The target is an acylphosphatase from Acidobacteriota, an enzyme that hydrolyses acyl phosphates. The binding site pairs a helix with a strand and loop near the target's C-terminus, and the binder is a 112-residue nanobody.

Target sequence: MGRRNCPPGFHGRTRHLRRKKGDASATIFGLVSETRLAKRYFVSGTVQGVGYRFFTQRAAEKLGIGGFVRNLWDGRVEVLAIGTPEQHKELRRLLERGPIGSDVTVVLEEPAAVEAQYEGGFVIHPSA

Starting binder: EVQLVESGGGLVQAGGSLRLSCVASGITVEESYLAWYRQPPGNERDWVATIYRERIGYADSVKGRFTVSRDNAKNTLYLQMNSLEPEDTATYYCWDAFSDIWGQGTLVTVSS

Structure prediction before any mutation:
């Protein structure tokens, strides 16, 4: 019986893939596919008071995205996200859908600077 | 009505310890997304720690020294602060993400 434990904090799936492909040429491939970049998203619609921030946090955690989400006083939701282009593509799709009870009308996307304090997790911040 | 009331602040020498409390009403700490923030004199509020169900997060500056916890029976959030440094001097606030309500804060002063 060869069952593998998945202990808390295990993040080695990507490491296994990179190492399995692991000559110098495959390492160059892996570097290109793992470039992380920061983007800032602004979400408009019926998006506050409907669980949107908690939905976003769960999505970011499942994807392995660092950053934060918060409500803005103008009624929008702001997301700073640090991840690969593939992770951003999936995050944007989820942000456009939103949780049940929301009505997302616009998702604006801007480049942003990577902030090291957010590379390790995704938090909900107070309104700003 | 959600209310959060912090206590346990005071004057402590460097290397010392304090435990802060945040007594909640109008919410249950067991089900809430709760966080500690701190505001050093003349500065903005900085994130310190977050607890939500089984997940706990800490700012890098406090990892290994501070521990967040809760007592569901007393509906109270705690921040155990060990190995305190003068840079930890701040007013400490608890915050509930769902209601977006802050407590009034408790002052911690760490002297050399």
């Amino acid at each position: 019986m060869g069952r593998r434990n998945c202990p808390p904090g295990f993040h080695g799936r990507t490491r296994h893939l990179r190492r399995k492909k692991g000559d110098a040429s495959a390492t160059i491939f892996g570097l290109v596919s793992e470039t992380r970049l920061a983007k800032r998203y602004f979400v408009s619609g019926t998006v506050q008071g409907v669980g949107y921030r908690f939905f976003t946090q769960r999505a970011a955690e499942k994807l392995g995205i660092g950053g934060f989400v918060r409500n803005l006083w103008d009624g929008r939701v702001e997301v700073l996200a640090i991840g690969t282009p593939e992770q951003h593509k999936e995050l944007r799709r989820l942000l456009e859908r939103g949780p049940i009870g929301s009505d997302v009308t616009v998702v604006l996307e801007e480049p942003a600077a990577v902030e090291a304090q957010y590379e390790g997790g995704f938090v909900i911040h107070p309104s700003a | 009505e959600v209310q959060l009331v912090e206590s346990g602040g005071g004057l402590v020498q460097a290397g010392g310890s304090l435990r802060l409390s945040c007594v909640a009403s109008g919410i249950t700490v067991e089900e809430s997304y709760l966080a500690w923030y701190r505001q050093p004199p003349g500065n903005e509020r900085d994130w310190v720690a977050t607890i939500y169900r089984e997940r706990i997060g800490y700012a890098d500056s406090v990892k290994g020294r501070f521990t967040v916890s809760r007592d569901n029976a007393k509906n109270t959030l705690y921040l155990q602060m060990n190995s305190l440094e003068p840079e930890d001097t701040a007013t400490y606030y608890c915050w509930d993400a769902f209601s977006d309500i802050w407590g009034q804060g408790t002052l911690v002063t760490v002297s050399s």

All structures and outcomes here come from a prediction model, and real binding may differ. Residues are numbered sequentially along each chain, not by an antibody scheme. Mutations are always in the binder, and each trial is compared with the working design, the best so far.

## Trial 1

Q: F98 in CDR3 only grazes target R53 and F54. Is F98→N predicted to make the binder stick better?

A: Yes, predicted binding improves, and N98 joins the working design. The binder repositions, but asparagine touches the same residues just as lightly, so the contacts don't explain the gain.

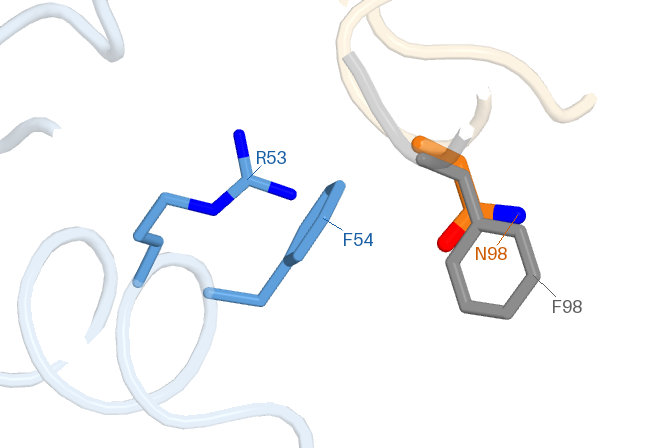
F98→N near target R53 and F54, with the old side chain gray, the new one orange and target residues blue. In every panel, a dashed line is a polar contact in that particular model; the text follows the consensus of the predictions, so the two can differ.

## Trial 2

Q: In CDR2, Y52 rests against target F54 and R55 forms a salt bridge with target E61. D100 in CDR3 hydrogen-bonds to target S127. Is Y52→Q/R55→L/D100→K worth synthesizing for tighter binding?

A: No, it is expected to bind far worse, and the model cannot place it reliably. Losing a ring, removing a salt bridge and reversing a charge could each contribute.

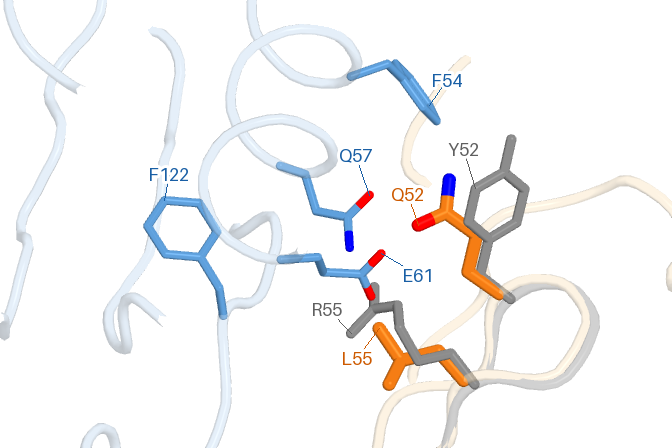
Y52→Q/R55→L laid onto the earlier pose, near target F54, Q57 and E61.

## Trial 3

Q: Y33 in CDR1 lies against target F54 and I124 and hydrogen-bonds to the I124 backbone. Does Y33→Q make a better binder?

A: No, a far worse one in the prediction, with no dependable pose. Glutamine can hydrogen-bond, but probably cannot replace the ring's broad contact with two hydrophobic residues.

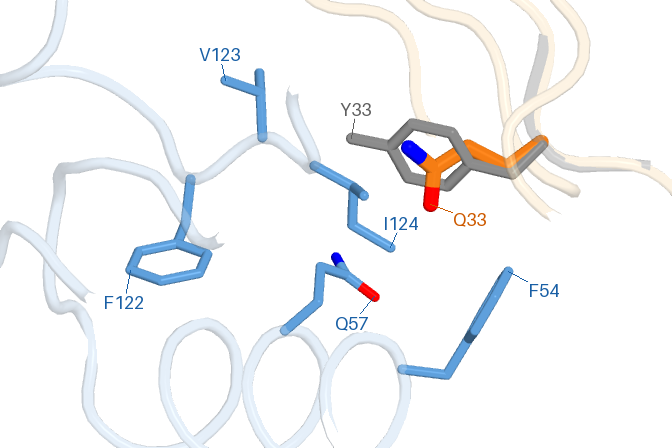
Y33→Q laid onto the earlier pose, near target F54 and I124.

## Trial 4

Q: Y33 meets target F54 and I124, T50 in CDR2 brushes target V123, and D100 bonds to target S127. Does Y33→L/T50→S/D100→E raise predicted affinity?

A: No, predicted affinity is far poorer, and the placement is uncertain. Leucine lacks tyrosine's ring and hydroxyl, making it the likely cause given trial 3, though it is not tested alone.

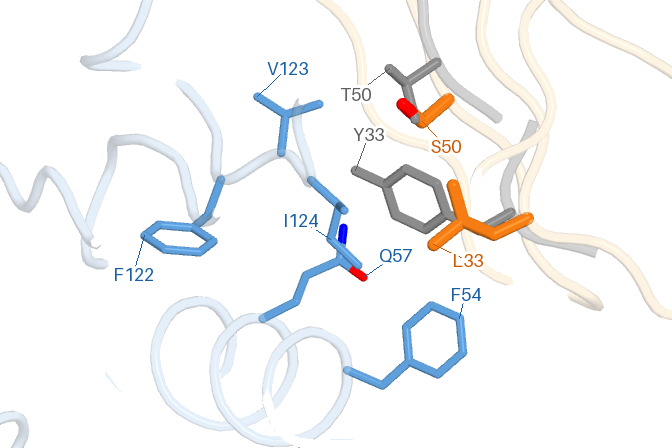
Y33→L/T50→S near target F54, V123 and I124.

## Trial 5

Q: T28 in CDR1 has no stable target contact, R55 pairs with target E61, and D100 bonds to target S127. Should T28→S/R55→K/D100→E help the binder stick?

A: Yes, predicted binding improves greatly, and all three mutations are kept. S28 makes no lasting contact, while K55 preserves the salt bridge and lies against E61. E100 bridges to target R53, nestles against S127 and hydrogen-bonds to it, including to its backbone. Glutamate's extra reach plausibly drives the gain, but this trial does not isolate it.

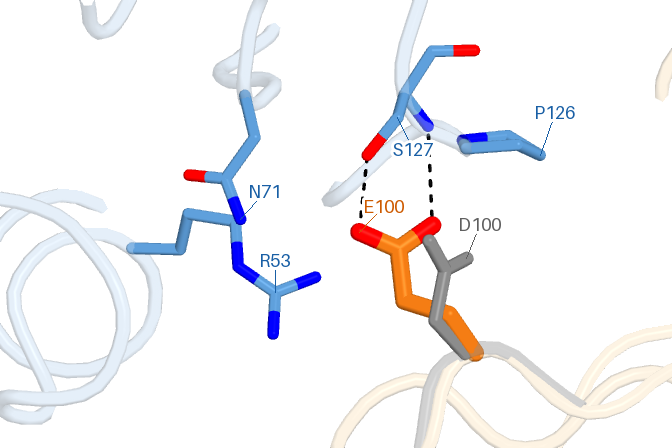
D100→E near target R53 and S127, with the old binder laid onto the new pose.

## Trial 6

Q: In the binder's CDR2, E54 has no steady partner and Y58 skims target P7. E100 links target R53 and S127. Is E54→L/Y58→Q/E100→Q worth making?

A: No, it is predicted to bind much worse. The binder moves, and neither L54 nor Q58 holds a contact. Q100 retains hydrogen bonding to S127 but loses the other links, including the salt bridge. That points to the missing charge, although the CDR2 mutations may contribute.

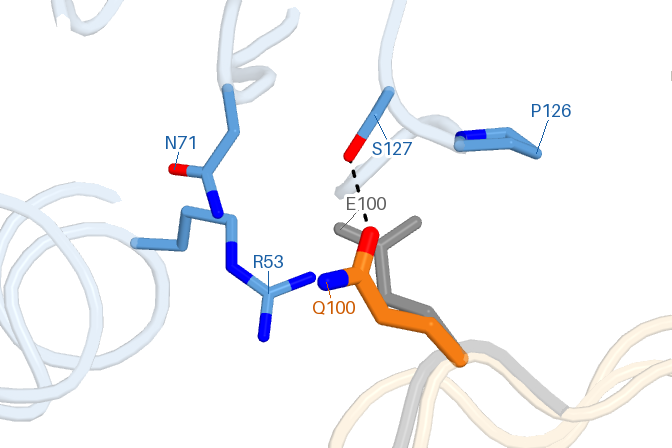
E100→Q near target R53 and S127.

## Trial 7

Q: I56 in CDR2 makes no consistent target contact. Does I56→L make this a better binder?

A: No, it is computed to be about the same, so I56 stays. The pose changes, but leucine finds no partner either, which probably explains the indifference.

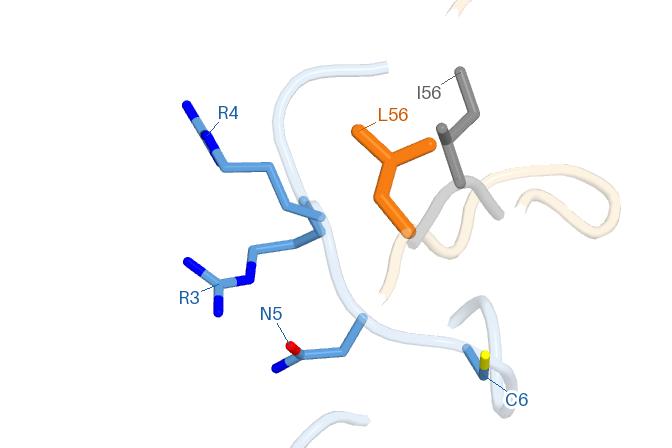
I56→L with target R3, R4, N5 and C6.

## Trial 8

Q: E100 engages target R53 and S127. Does E100→V give better predicted affinity?

A: No, predicted affinity falls sharply, and no trustworthy pose emerges. Valine's short, nonpolar side chain can form neither a salt bridge nor hydrogen bonds. This single mutation supports a central role for E100.

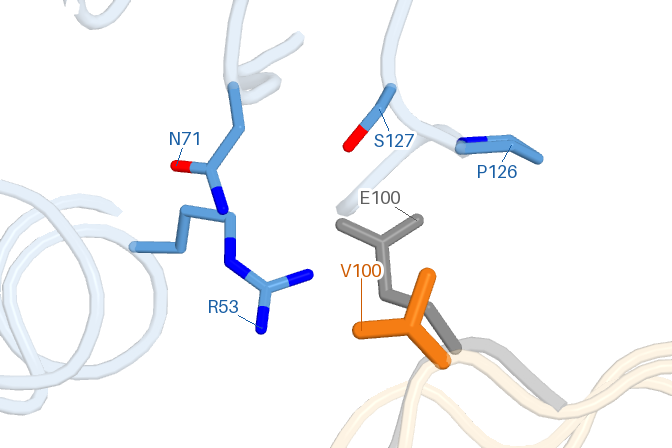
E100→V laid onto the earlier pose, near target R53 and S127.

## Trial 9

Q: G57 in CDR2 has no regular partner, while the backbone of A97 in CDR3 hydrogen-bonds to target R53. Is G57→N/A97→S expected to strengthen binding?

A: No, modelled binding is far worse, with no convincing placement. Both mutations add polar groups near a partly hydrophobic surface, which may be costly, but their effects cannot be separated.

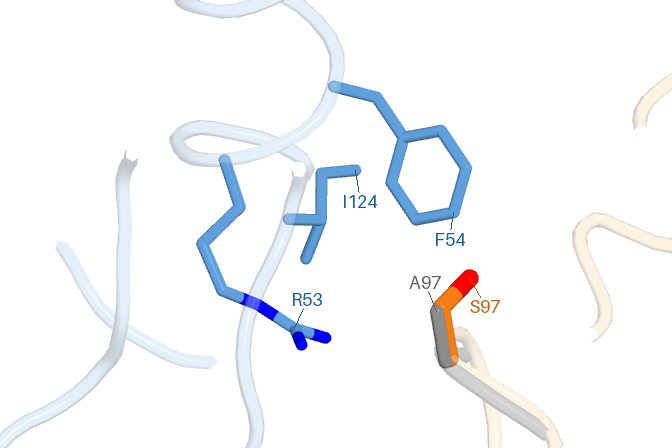
A97→S laid onto the earlier pose, near target R53, F54 and I124.

## Trial 10

Q: K55 pairs with target E61, and G57 holds no contact. Is K55→R/G57→L worth synthesizing?

A: Yes, it is predicted to bind better, and both mutations enter the working design. The binder resettles, with R55 making the same contacts as lysine and L57 covering target G121 and V123. That added nonpolar contact is the likelier source of the gain, though arginine may help.

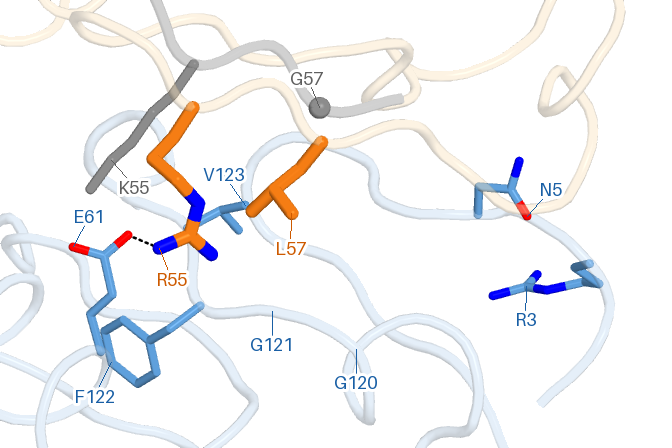
K55→R/G57→L near target E61, G121 and V123.

## Trial 11

Q: L57 covers target G121 and V123, and A97 bonds to target R53. Does L57→G/A97→G make a better binder?

A: No, the model predicts a far worse one. G97 keeps the backbone bond, but G57 loses leucine's contacts and Y33 parts from target Q57. Lost packing and a floppier CDR3 may both matter.

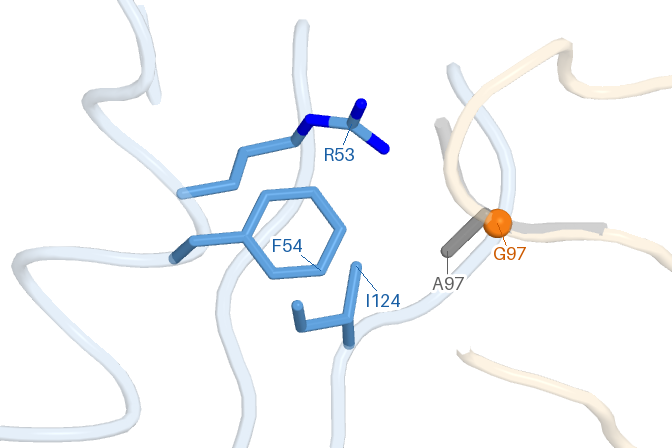
A97→G near target R53, F54 and I124.

## Trial 12

Q: N98 now sits against target F54. Does N98→E improve predicted affinity?

A: No, predicted affinity is about equal, and N98 remains. E98 only brushes target R53 and F54, with no salt bridge, while A97 gains contact with F54. The small loss and gain may cancel.

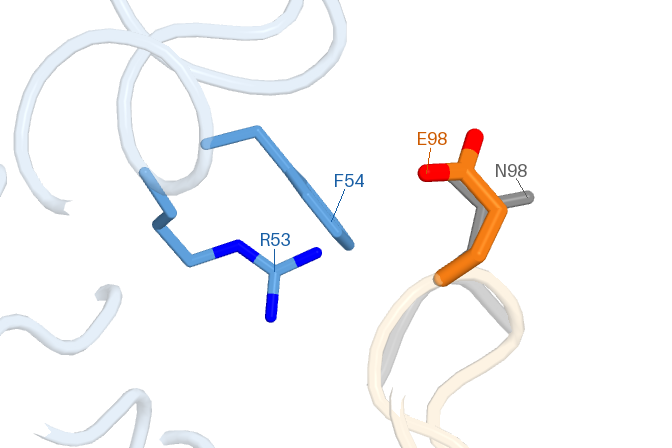
N98→E near target R53 and F54.

## Trial 13

Q: E31 in CDR1 has no stable target contact. Should E31→T make the binder stick better?

A: No, predicted binding stays roughly where it was, and E31 is retained. Threonine makes no contact either, so this position probably lies outside the interface.

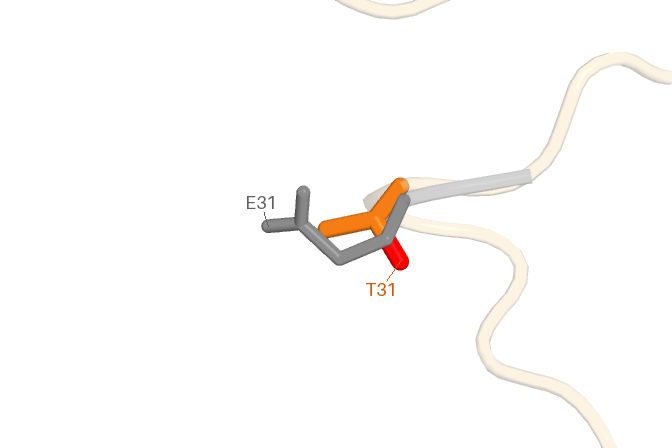
E31→T, with no target residue close enough to draw.

## Trial 14

Q: Y33 contacts target F54, Q57 and I124, while A59 in CDR2 has no steady partner. Is Y33→G/A59→E worth making?

A: No, it is expected to bind far worse. G33 loses tyrosine's contacts, and E59 just reaches target Q117. As the binder shifts, W47 trades target V123 for Q117 and Y118, T50 meets V123, and R55 separates from target E61. Removing the ring probably unseats the interface, though E59 may share the blame.

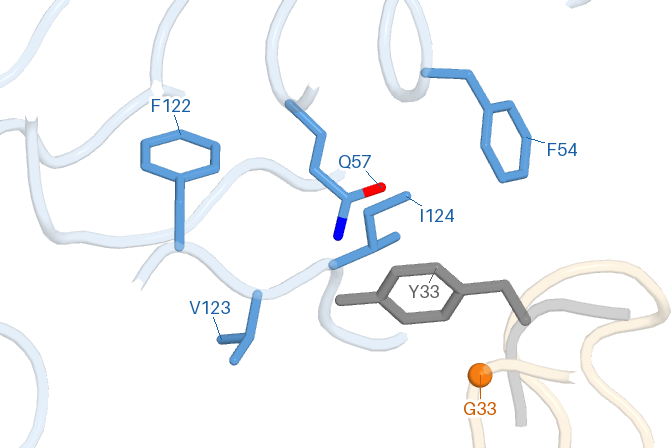
Y33→G near target F54, Q57 and I124.

## Trial 15

Q: Y33 sits against target F54, Q57 and I124, R55 pairs with target E61, and A97 bonds to target R53. Does Y33→W/R55→W/A97→D make a better binder?

A: No, a much worse one by prediction, with no reliable pose. W33 is bulkier and lacks the hydroxyl, W55 cannot form a salt bridge, and D97 puts charge near hydrophobic residues. Any of these could be responsible.

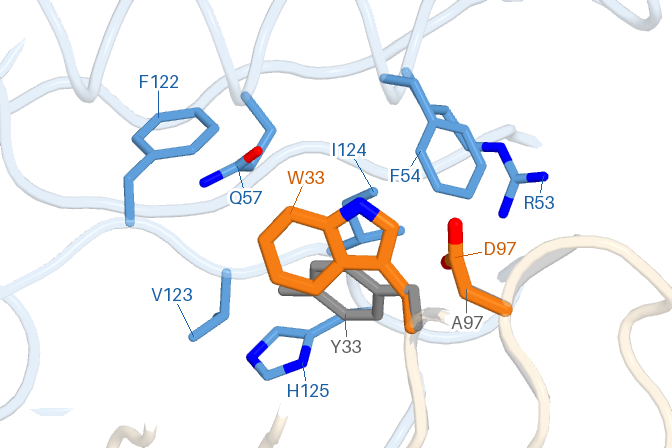
Y33→W/A97→D laid onto the earlier pose, near target R53, F54 and I124.

## Trial 16

Q: L57 covers target G121 and V123, and W95 in CDR3 spans target I124, H125 and P126. Does L57→R/W95→F give higher predicted affinity?

A: No, predicted affinity is far lower, and the binder shifts. R57 touches G121 and bonds to the target's G120 backbone but loses V123. The smaller F95 keeps only P126, although A97 picks up I124. Reduced coverage of the strand is the likely cost.

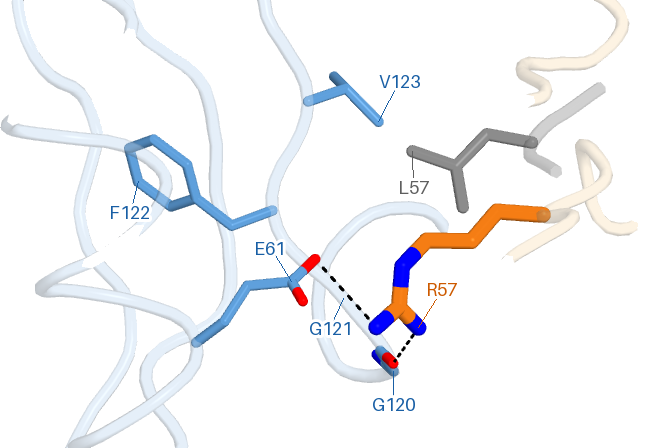
L57→R near target G120, G121 and V123.

## Trial 17

Q: Y52 grazes target Q57, L57 covers target G121 and V123, and N98 meets target F54. Is Y52→F/L57→R/N98→D predicted to tighten binding?

A: No, predicted binding is worse. F52 has no lasting contact, and D98 only skims target R53 and F54. R57 keeps G121, bridges to target E61 and bonds to the G120 backbone, but again loses V123. The new polar links apparently do not offset the combined losses.

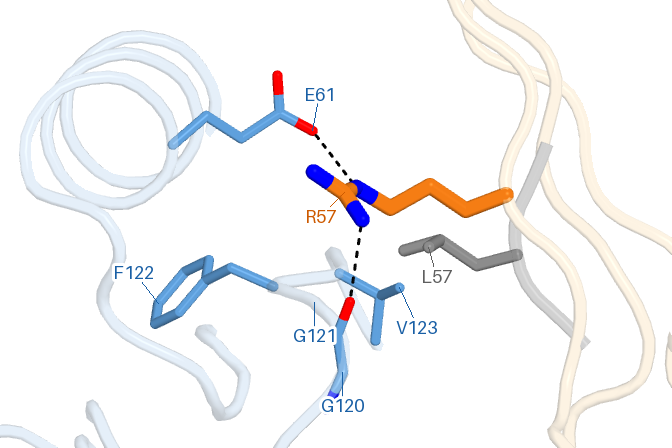
L57→R near target E61, G120, G121 and V123.

## The final design

The best design overall comes from trial 10 and carries T28→S/G57→L/F98→N/D100→E, with position 55 back to arginine. It is predicted to bind far better than the start, through a confidently modelled interface.

Final binder: EVQLVESGGGLVQAGGSLRLSCVASGISVEESYLAWYRQPPGNERDWVATIYRERILYADSVKGRFTVSRDNAKNTLYLQMNSLEPEDTATYYCWDANSEIWGQGTLVTVSS

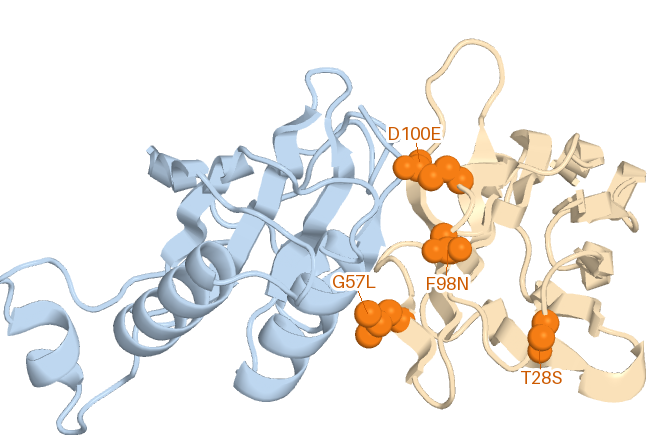
The final complex, with the target pale blue, the binder pale orange and side chains that differ from the start as orange spheres.

## What this target wants

The predictions favor aromatic coverage of the target's F54 and its V123–P126 stretch. Binder Y33 supplies both a ring and a hydrogen bond to the target backbone, and W95 spans I124 to P126. Framework residues Y37, W47 and W102 add contacts here but are never varied.

Around this core, the predictions favor glutamate at binder position 100 for target R53 and S127, arginine or lysine at 55 for target E61, and leucine at 57 for target G121 and V123. Evidence for 55 and 57 comes only from combined mutations. Position 98 prefers asparagine to phenylalanine and tolerates glutamate, while conservative or modest swaps at 56 and 31 change little.

Avoid replacing Y33 or removing the charge of E100, since even single mutations there bring large predicted losses. Be cautious about changing A97, shrinking W95 or trading L57 for arginine, as every such variant fares worse in the model, though always alongside other mutations.